# Side-chain changes in a minibinder against Cytophagales thioredoxin

A tryptophan just ahead of the Cys-Gly-Pro-Cys motif is the most distinctive residue of the target site on this thioredoxin from Cytophagales. The binder is a helical protein of 94 residues. All structures, and all gains or losses in binding, are computed rather than measured.

Target sequence: MEVKPSFQEIIQSETPVLVDFYADWCGPCQAMTPVITDFSSEMGELVKVIKINVDTNPAVASTFNVRGIPTFIVFKNGEAVSRQSGMMPVAALRSMVEPHLVK

Starting binder sequence: DSNVRFAFFDSDDEVDVAALRRYQILQRLNEYYYSEGRRTFRRIRRLRREGASPEEIARNIIRFRSLAREYDIVEYLMAEFRARIEARREARRR

The predicted pose of the binder on its target:
Amino acid sequence: MEVKPSFQEIIQSETPVLVDFYADWCGPCQAMTPVITDFSSEMGELVKVIKINVDTNPAVASTFNVRGIPTFIVFKNGEAVSRQSGMMPVAALRSMVEPHLVK
Amino acid sequence: DSNVRFAFFDSDDEVDVAALRRYQILQRLNEYYYSEGRRTFRRIRRLRREGASPEEIARNIIRFRSLAREYDIVEYLMAEFRARIEARREARRR
Repeated sequence: MEVKPSFQEIIQSETPVLVDFYADWCGPCQAMTPVITDFSSEMGELVKVIKINVDTNPAVASTFNVRGIPTFIVFKNGEAVSRQSGMMPVAALRSMVEPHLVK
Repeated sequence: DSNVRFAFFDSDDEVDVAALRRYQILQRLNEYYYSEGRRTFRRIRRLRREGASPEEIARNIIRFRSLAREYDIVEYLMAEFRARIEARREARRR
């Protein structure tokens, strides 16, 4: 069994990490699942995508002042470089990460 | 993010001001229902751990479901507003 990296280790990535803050009870969050899947497929290895349940990870949610869901934050080299809350299409997710892609 | 509000509203001041006010109200409701929903969720977990009565747990589940439903409604309304603003911007760029 491999040691699971911490959230802090994951966000140090030079490759942008799109973090989807969600909860199981959130209908709009569930509606984003196919959008996130399409986005992840489109971006391939250019972007890492992870999902953080705010109810089982309250400290992470609090640290980044998540006050609504879904919330999307892009991390690169340990820094939050882009942030947007609410349902959005693939094009909006793309716009959040494109300026930060490793070239 | 507060900057998102200004990005979604432009042009006609009278109409845009009213629309902006409605969206701001929805934002405050969204935050309220999120906060209260999470607080109620944590209370249910605590009550279960402590062996509270089924009646007390049920009351909090009913409250939680109401808060979650209101949260979903507000978020869908906000998403509709954002989509309409984006469609208007796209039409104007032509």

In the starting complex, binder helix 2 meets target Trp25, Val54, Asp55 and the loop from Val66 to Ile69. Binder helix 3 also contacts target Trp25 and Ile69, and continues past Gly27 and Pro28 to Gly86 and Met87. Each trial changes the best binder so far, called the reference, and is compared with it.

## p.Tyr76Val

If p.Tyr76Val is introduced into the binder, binding is predicted to weaken. In the reference, Tyr76 of helix 3 rests against target Pro28 and Met87, whereas the valine variant cannot be placed reliably on the target. A short, branched side chain probably cannot span these nonpolar residues as the ring does. Tyr76 is retained.

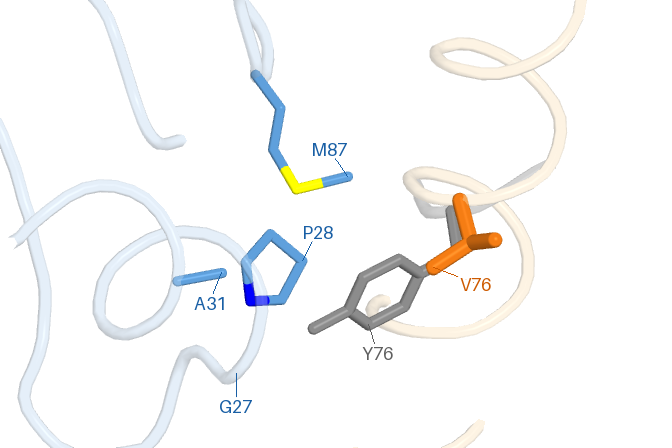
Binder change p.Tyr76Val, with the old side chain in gray, the new one in orange, and target Gly27, Pro28, Ala31 and Met87 in blue. These views use one predicted model apiece and draw its polar contacts as dashes; the discussion ignores those that don't recur across predictions.

## p.Phe6Ala/p.Phe9Lys

With p.Phe6Ala/p.Phe9Lys installed, the design is expected to be a superior binder. Both positions lie in helix 1, and neither keeps steady contact with the target before or after. The pair makes this helix less hydrophobic, but the contacts do not explain the gain, and neither change can be credited alone. Both are carried into the new reference.

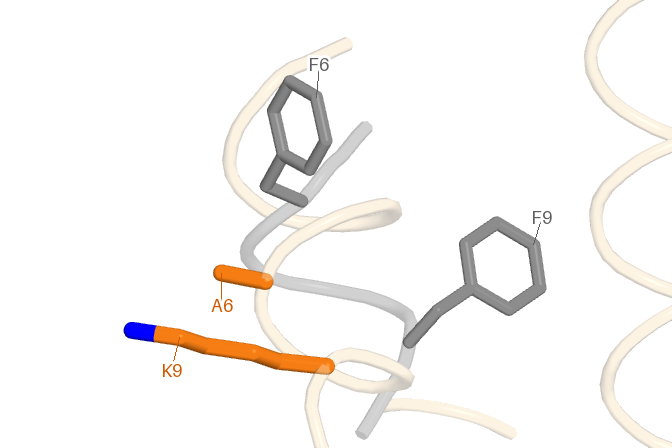
Binder changes p.Phe6Ala/p.Phe9Lys, with no target residue near enough to be drawn.

## p.Ala68Tyr

The model indicates that p.Ala68Tyr greatly weakens the interface. In the reference, Ala68 of helix 3 only grazes target Trp25, and with tyrosine there, no dependable complex emerges. Light contact need not mean spare room: the large ring probably crowds the target's indole. Alanine stays.

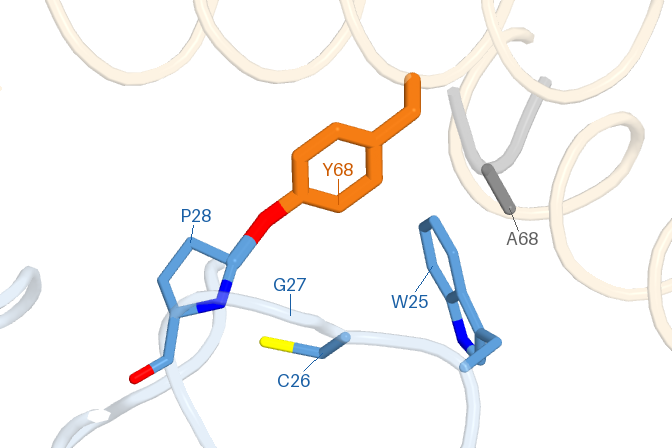
Binder change p.Ala68Tyr beside target Trp25, Cys26, Gly27 and Pro28.

## p.Phe41Tyr

Relative to the reference, p.Phe41Tyr seems to leave predicted complex formation essentially unaffected. Either ring at this helix 2 position lies against target Asp55, and the added hydroxyl finds no new partner on the target. The reference keeps Phe41.

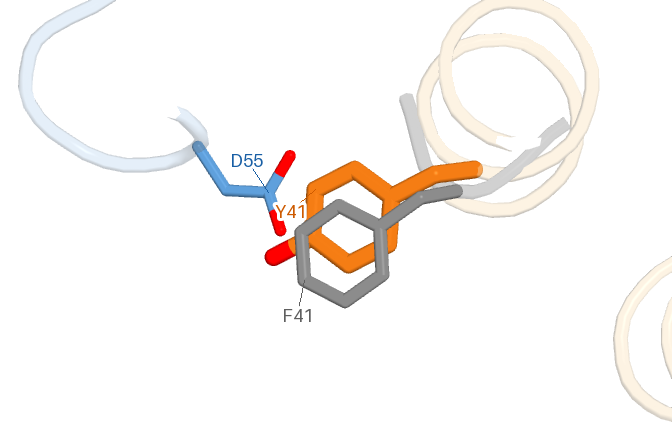
Binder change p.Phe41Tyr beside target Asp55.

## p.Tyr71Thr

If p.Tyr71Thr is introduced, binding is predicted to weaken sharply. Tyr71 of binder helix 3 sits against target Trp25 and Ile69 and forms a hydrogen bond with the Ile69 backbone. The threonine variant has no well-defined binding mode. Its side chain is probably too short for either role, although this trial alone cannot say which loss matters. The change is discarded.

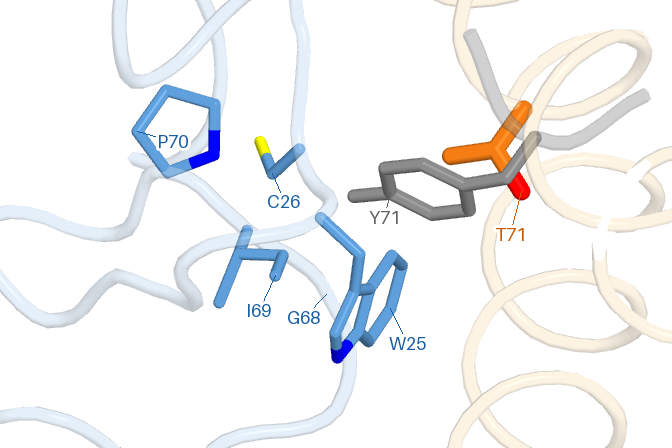
Binder change p.Tyr71Thr among target Trp25, Cys26, Gly68, Ile69 and Pro70.

## p.Arg82Leu

With p.Arg82Leu installed, the design is expected to be a far inferior binder. Arg82 of binder helix 3 lies over target Gly86 and donates a hydrogen bond to the Met87 backbone. With leucine, the binder's placement becomes uncertain. This stretch of target backbone plausibly suits a long hydrogen-bond donor better than a shorter hydrocarbon. Arg82 is retained.

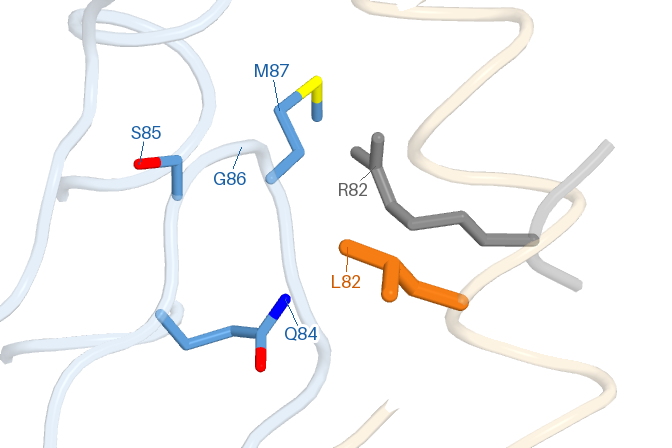
Binder change p.Arg82Leu near target Gln84, Ser85, Gly86 and Met87.

## p.Glu31Leu

In the model, p.Glu31Leu leaves the interface about as strong as before. Glu31 of binder helix 2 only brushes target Arg67. Leucine settles more fully against that residue, but binder Tyr34 loses contact with target Val66, so the gain and loss may cancel. The change is not adopted.

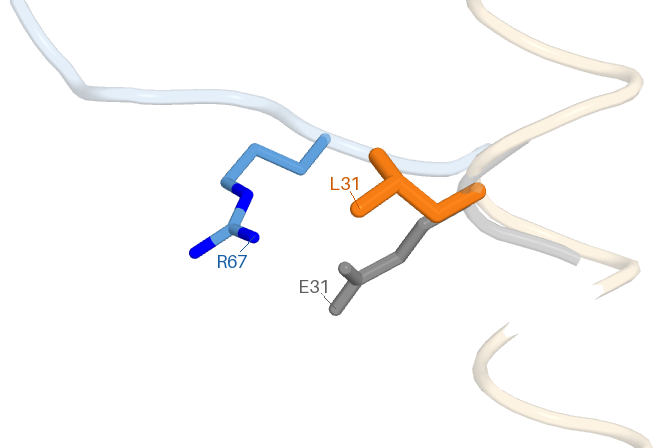
Binder change p.Glu31Leu beside target Arg67.

## p.Asp72Met

Relative to the reference, p.Asp72Met is predicted to disfavor complex formation. Asp72 of binder helix 3 accepts a hydrogen bond from the backbone of target Gly27 and touches Pro28, and methionine keeps only the Pro28 contact. Binder Glu75 gains packing against target Gly86 and Met87, while binder Tyr76 parts from Pro28. The cost could reflect either the missing bond or a longer side chain disturbing its neighbors. Asp72 stays.

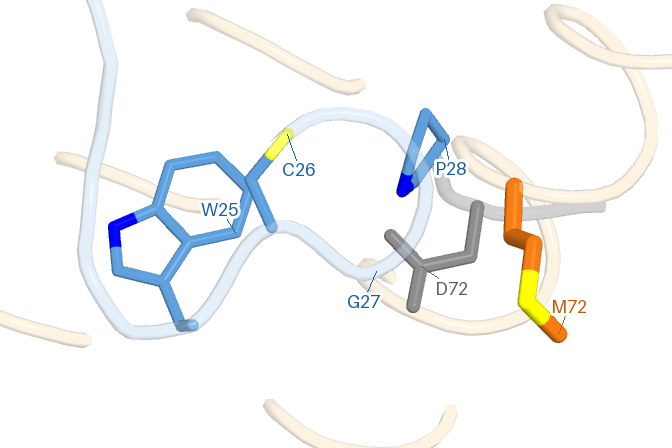
Binder change p.Asp72Met beside target Trp25, Cys26, Gly27 and Pro28.

## p.Tyr71Met

If p.Tyr71Met is introduced, binding is predicted to improve. Methionine gives up the hydrogen bond to the backbone of target Ile69, but still packs against Trp25 and Ile69 and now reaches Cys26. In addition, binder Arg38 and Phe41 gain contact with target Trp25, and binder Glu31 with target Arg67.

Together with the threonine result, this suggests that position 71 needs nonpolar reach more than a hydrogen bond. A flexible thioether may also let helix 2 sit closer to the target. The variant becomes the reference.

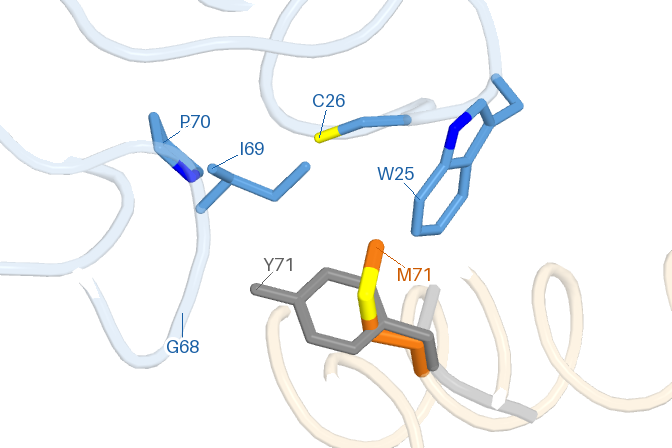
Binder change p.Tyr71Met among target Trp25, Cys26, Gly68, Ile69 and Pro70.

## p.Asp72Ala

With p.Asp72Ala installed, the design is expected to be a roughly equivalent binder. Alanine still touches target Pro28 but loses the hydrogen bond to Gly27. Binder Glu75 also loses its contact with target Gly86 and its bond to the Met87 backbone, and binder Tyr76 separates from Pro28.

The contacts do not explain why these losses cost so little. The Gly27 bond appears dispensable, which points to bulk as the trouble with methionine at position 72, although the two trials use different references. The change is not carried forward.

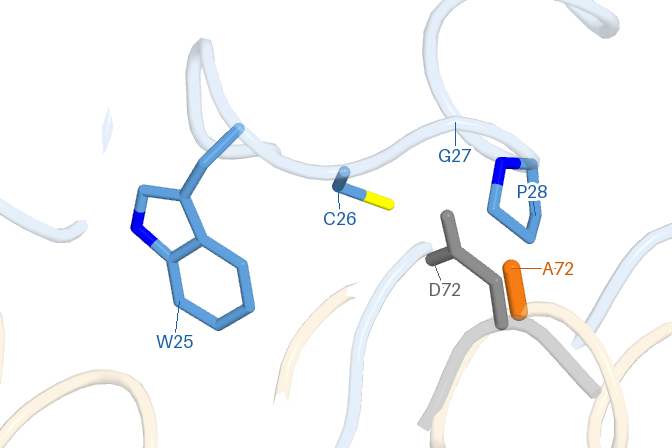
Binder change p.Asp72Ala beside target Trp25, Cys26, Gly27 and Pro28.

## p.Arg38Glu

The model indicates that p.Arg38Glu severely weakens the interface. Arg38 of binder helix 2 lies against target Trp25 and Val54, hydrogen-bonds to the Val54 backbone and forms a salt bridge with Asp55. No reliable arrangement is found for the variant. Glutamate cannot donate that bond and would bring a negative charge near Asp55, probably turning attraction into repulsion. Arg38 is retained.

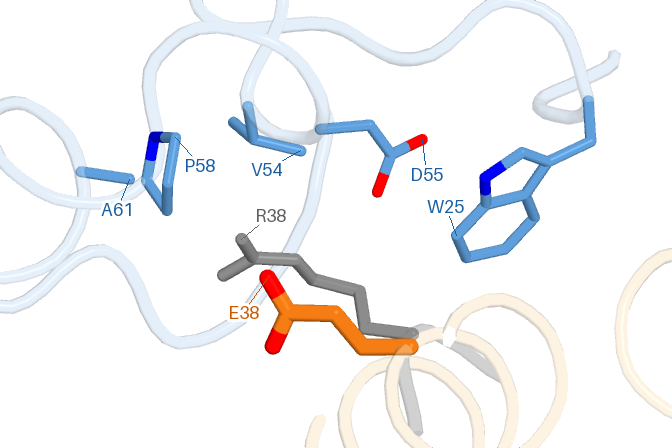
Binder change p.Arg38Glu, laid onto the earlier design's pose, with target Trp25, Val54, Asp55, Pro58 and Ala61.

## p.Tyr34His

Relative to the reference, p.Tyr34His is predicted to disfavor complex formation strongly. Tyr34 of binder helix 2 covers target Val66, Arg67, Gly68 and Ile69, whereas the histidine variant cannot be positioned with confidence. The smaller, more polar ring probably covers this loop poorly. Tyrosine stays.

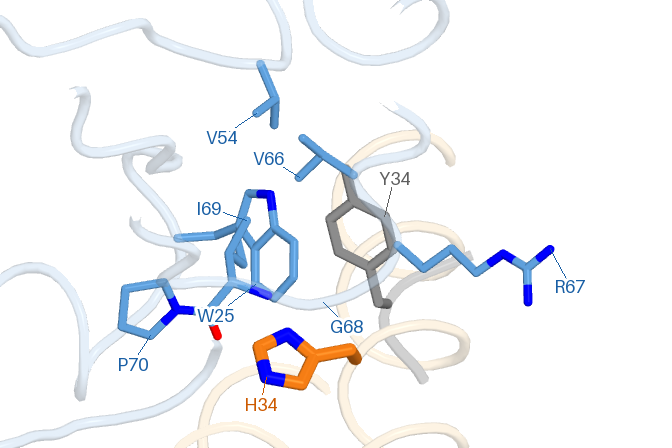
Binder change p.Tyr34His with target Trp25, Val54 and the stretch from Val66 to Pro70.

## p.Phe41His

If p.Phe41His is introduced, binding is predicted to improve. Like the phenylalanine it replaces, histidine rests against target Trp25 and Asp55, so the contacts alone do not explain the gain. An imidazole may offer a better polar match to the carboxylate while keeping a flat face for the indole. Tyrosine, neutral in effect on an earlier reference, carries its polar group farther out. His41 enters the reference.

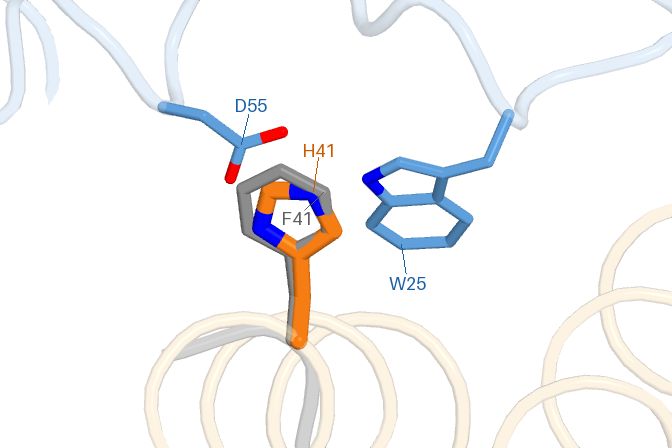
Binder change p.Phe41His beside target Trp25 and Asp55.

## p.Arg5Asn/p.Arg82Ala

With p.Arg5Asn/p.Arg82Ala installed, the design is expected to be an inferior binder. Position 5 of helix 1 has no lasting target contact with either side chain. Alanine at 82 loses the arginine's hold on target Gly86 and the Met87 backbone, and binder Glu75 also lets go of both residues. Position 82 is the likelier cause, in keeping with the leucine result there, but this pair does not isolate it. Neither change is kept.

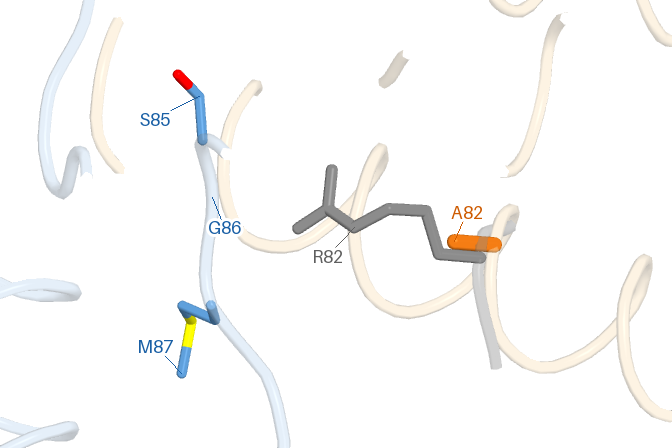
Binder change p.Arg82Ala near target Ser85, Gly86 and Met87.

## p.Ala7Leu/p.Tyr76Arg

In the model, p.Ala7Leu/p.Tyr76Arg weakens the interface. Position 7 of helix 1 makes no consistent target contact before or after. Arginine at 76 still reaches target Met87 but no longer Pro28. Binder Asp72 also loses its bond to target Gly27, and binder Glu75 its packing against target Gly86 and Met87. As with valine, losing the ring at 76 plausibly loosens this patch, though an effect of Leu7 cannot be excluded. Both changes are discarded.

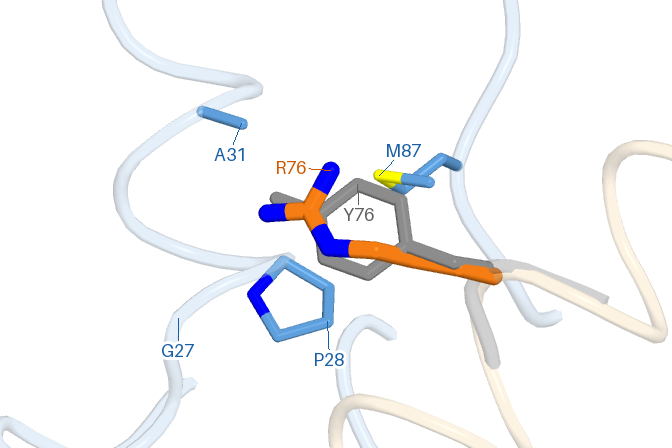
Binder change p.Tyr76Arg with target Gly27, Pro28, Ala31 and Met87.

## p.Gln27Asp

Relative to the reference, p.Gln27Asp seems to have little effect on predicted complex formation. Neither side chain at this position in binder helix 2 steadily engages the target, which may be why the added charge is tolerated. The reference is unchanged.

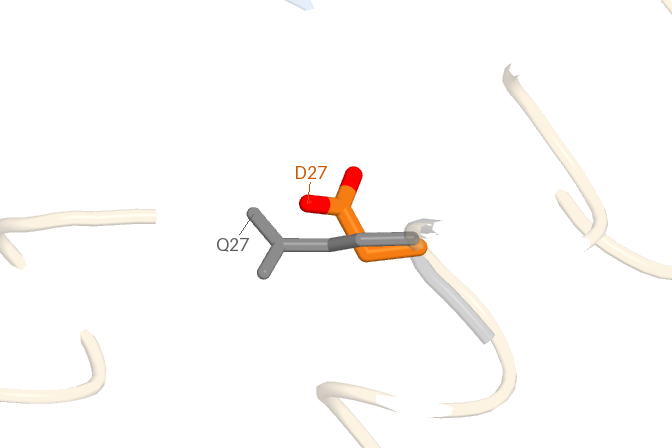
Binder change p.Gln27Asp, with no target residue near enough to be drawn.

## p.Arg38Glu/p.Glu75Leu

If p.Arg38Glu/p.Glu75Leu is introduced, binding is predicted to weaken greatly. In the reference, binder Arg38 engages target Trp25, Val54 and Asp55. Glu75 of binder helix 3 lies against target Pro28, Gly86 and Met87 and hydrogen-bonds to the Met87 backbone. The double variant yields no trustworthy complex. Because p.Arg38Glu alone is very damaging on an earlier reference, the effect of Leu75 remains unknown. Neither change is adopted.

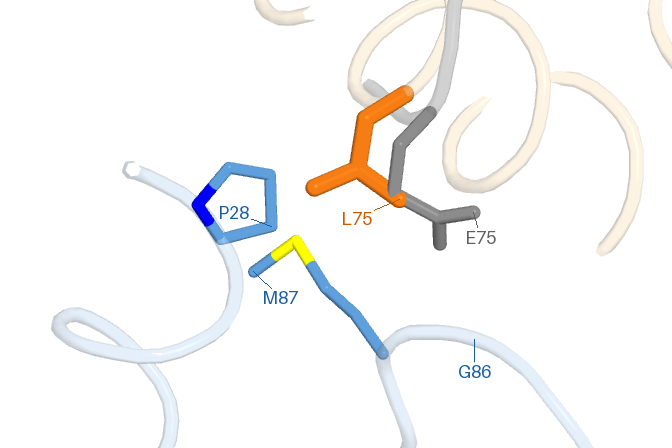
Binder change p.Glu75Leu, laid onto the earlier design's pose, with target Pro28, Gly86 and Met87.

## The design carrying p.Phe6Ala/p.Phe9Lys/p.Phe41His/p.Tyr71Met

The best design overall carries p.Phe6Ala/p.Phe9Lys/p.Phe41His/p.Tyr71Met and is predicted to be a far better binder than the starting design. Its interface is modelled with confidence and includes a hydrogen bond from binder Asn3 to target Gln84, which cannot be traced to a particular change.

Final binder sequence: DSNVRAAFKDSDDEVDVAALRRYQILQRLNEYYYSEGRRTHRRIRRLRREGASPEEIARNIIRFRSLAREMDIVEYLMAEFRARIEARREARRR

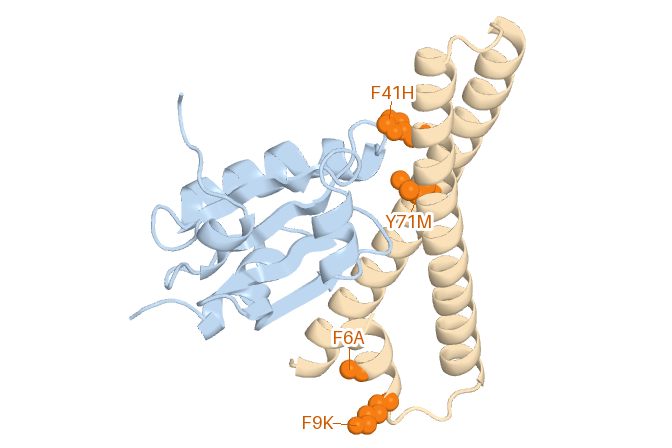
The whole final complex, with the target in pale blue, the binder in pale orange and the side chains that differ from the start as orange spheres.

## What this target wants from a binder

Around target Trp25, the predictions favor a close fit of size and shape: a long, flexible, nonpolar methionine at binder position 71, a small alanine at 68, and histidine at 41, where the indole neighbors target Asp55. Binder Phe64 also touches the tryptophan but is untested. On helix 2, they further favor arginine at 38, facing target Asp55 and the Val54 backbone, and tyrosine at 34, covering the target loop from Val66 to Ile69.

Toward target Pro28, Gly86 and Met87, the predictions favor an aromatic ring at binder position 76 and a long hydrogen-bond donor, arginine, at 82. Position 72 accepts a short side chain, either aspartate or alanine. Binder Glu75 and Ala79 share this patch, but no trial isolates them. Positions 27 and 31 tolerate the changes tried, and Ala6 with Lys9 helps without steady target contact.

The predictions argue against bulk at 68 or 72, negative charge at 38, histidine at 34, a short polar residue at 71, and removal of the ring at 76 or the arginine at 82.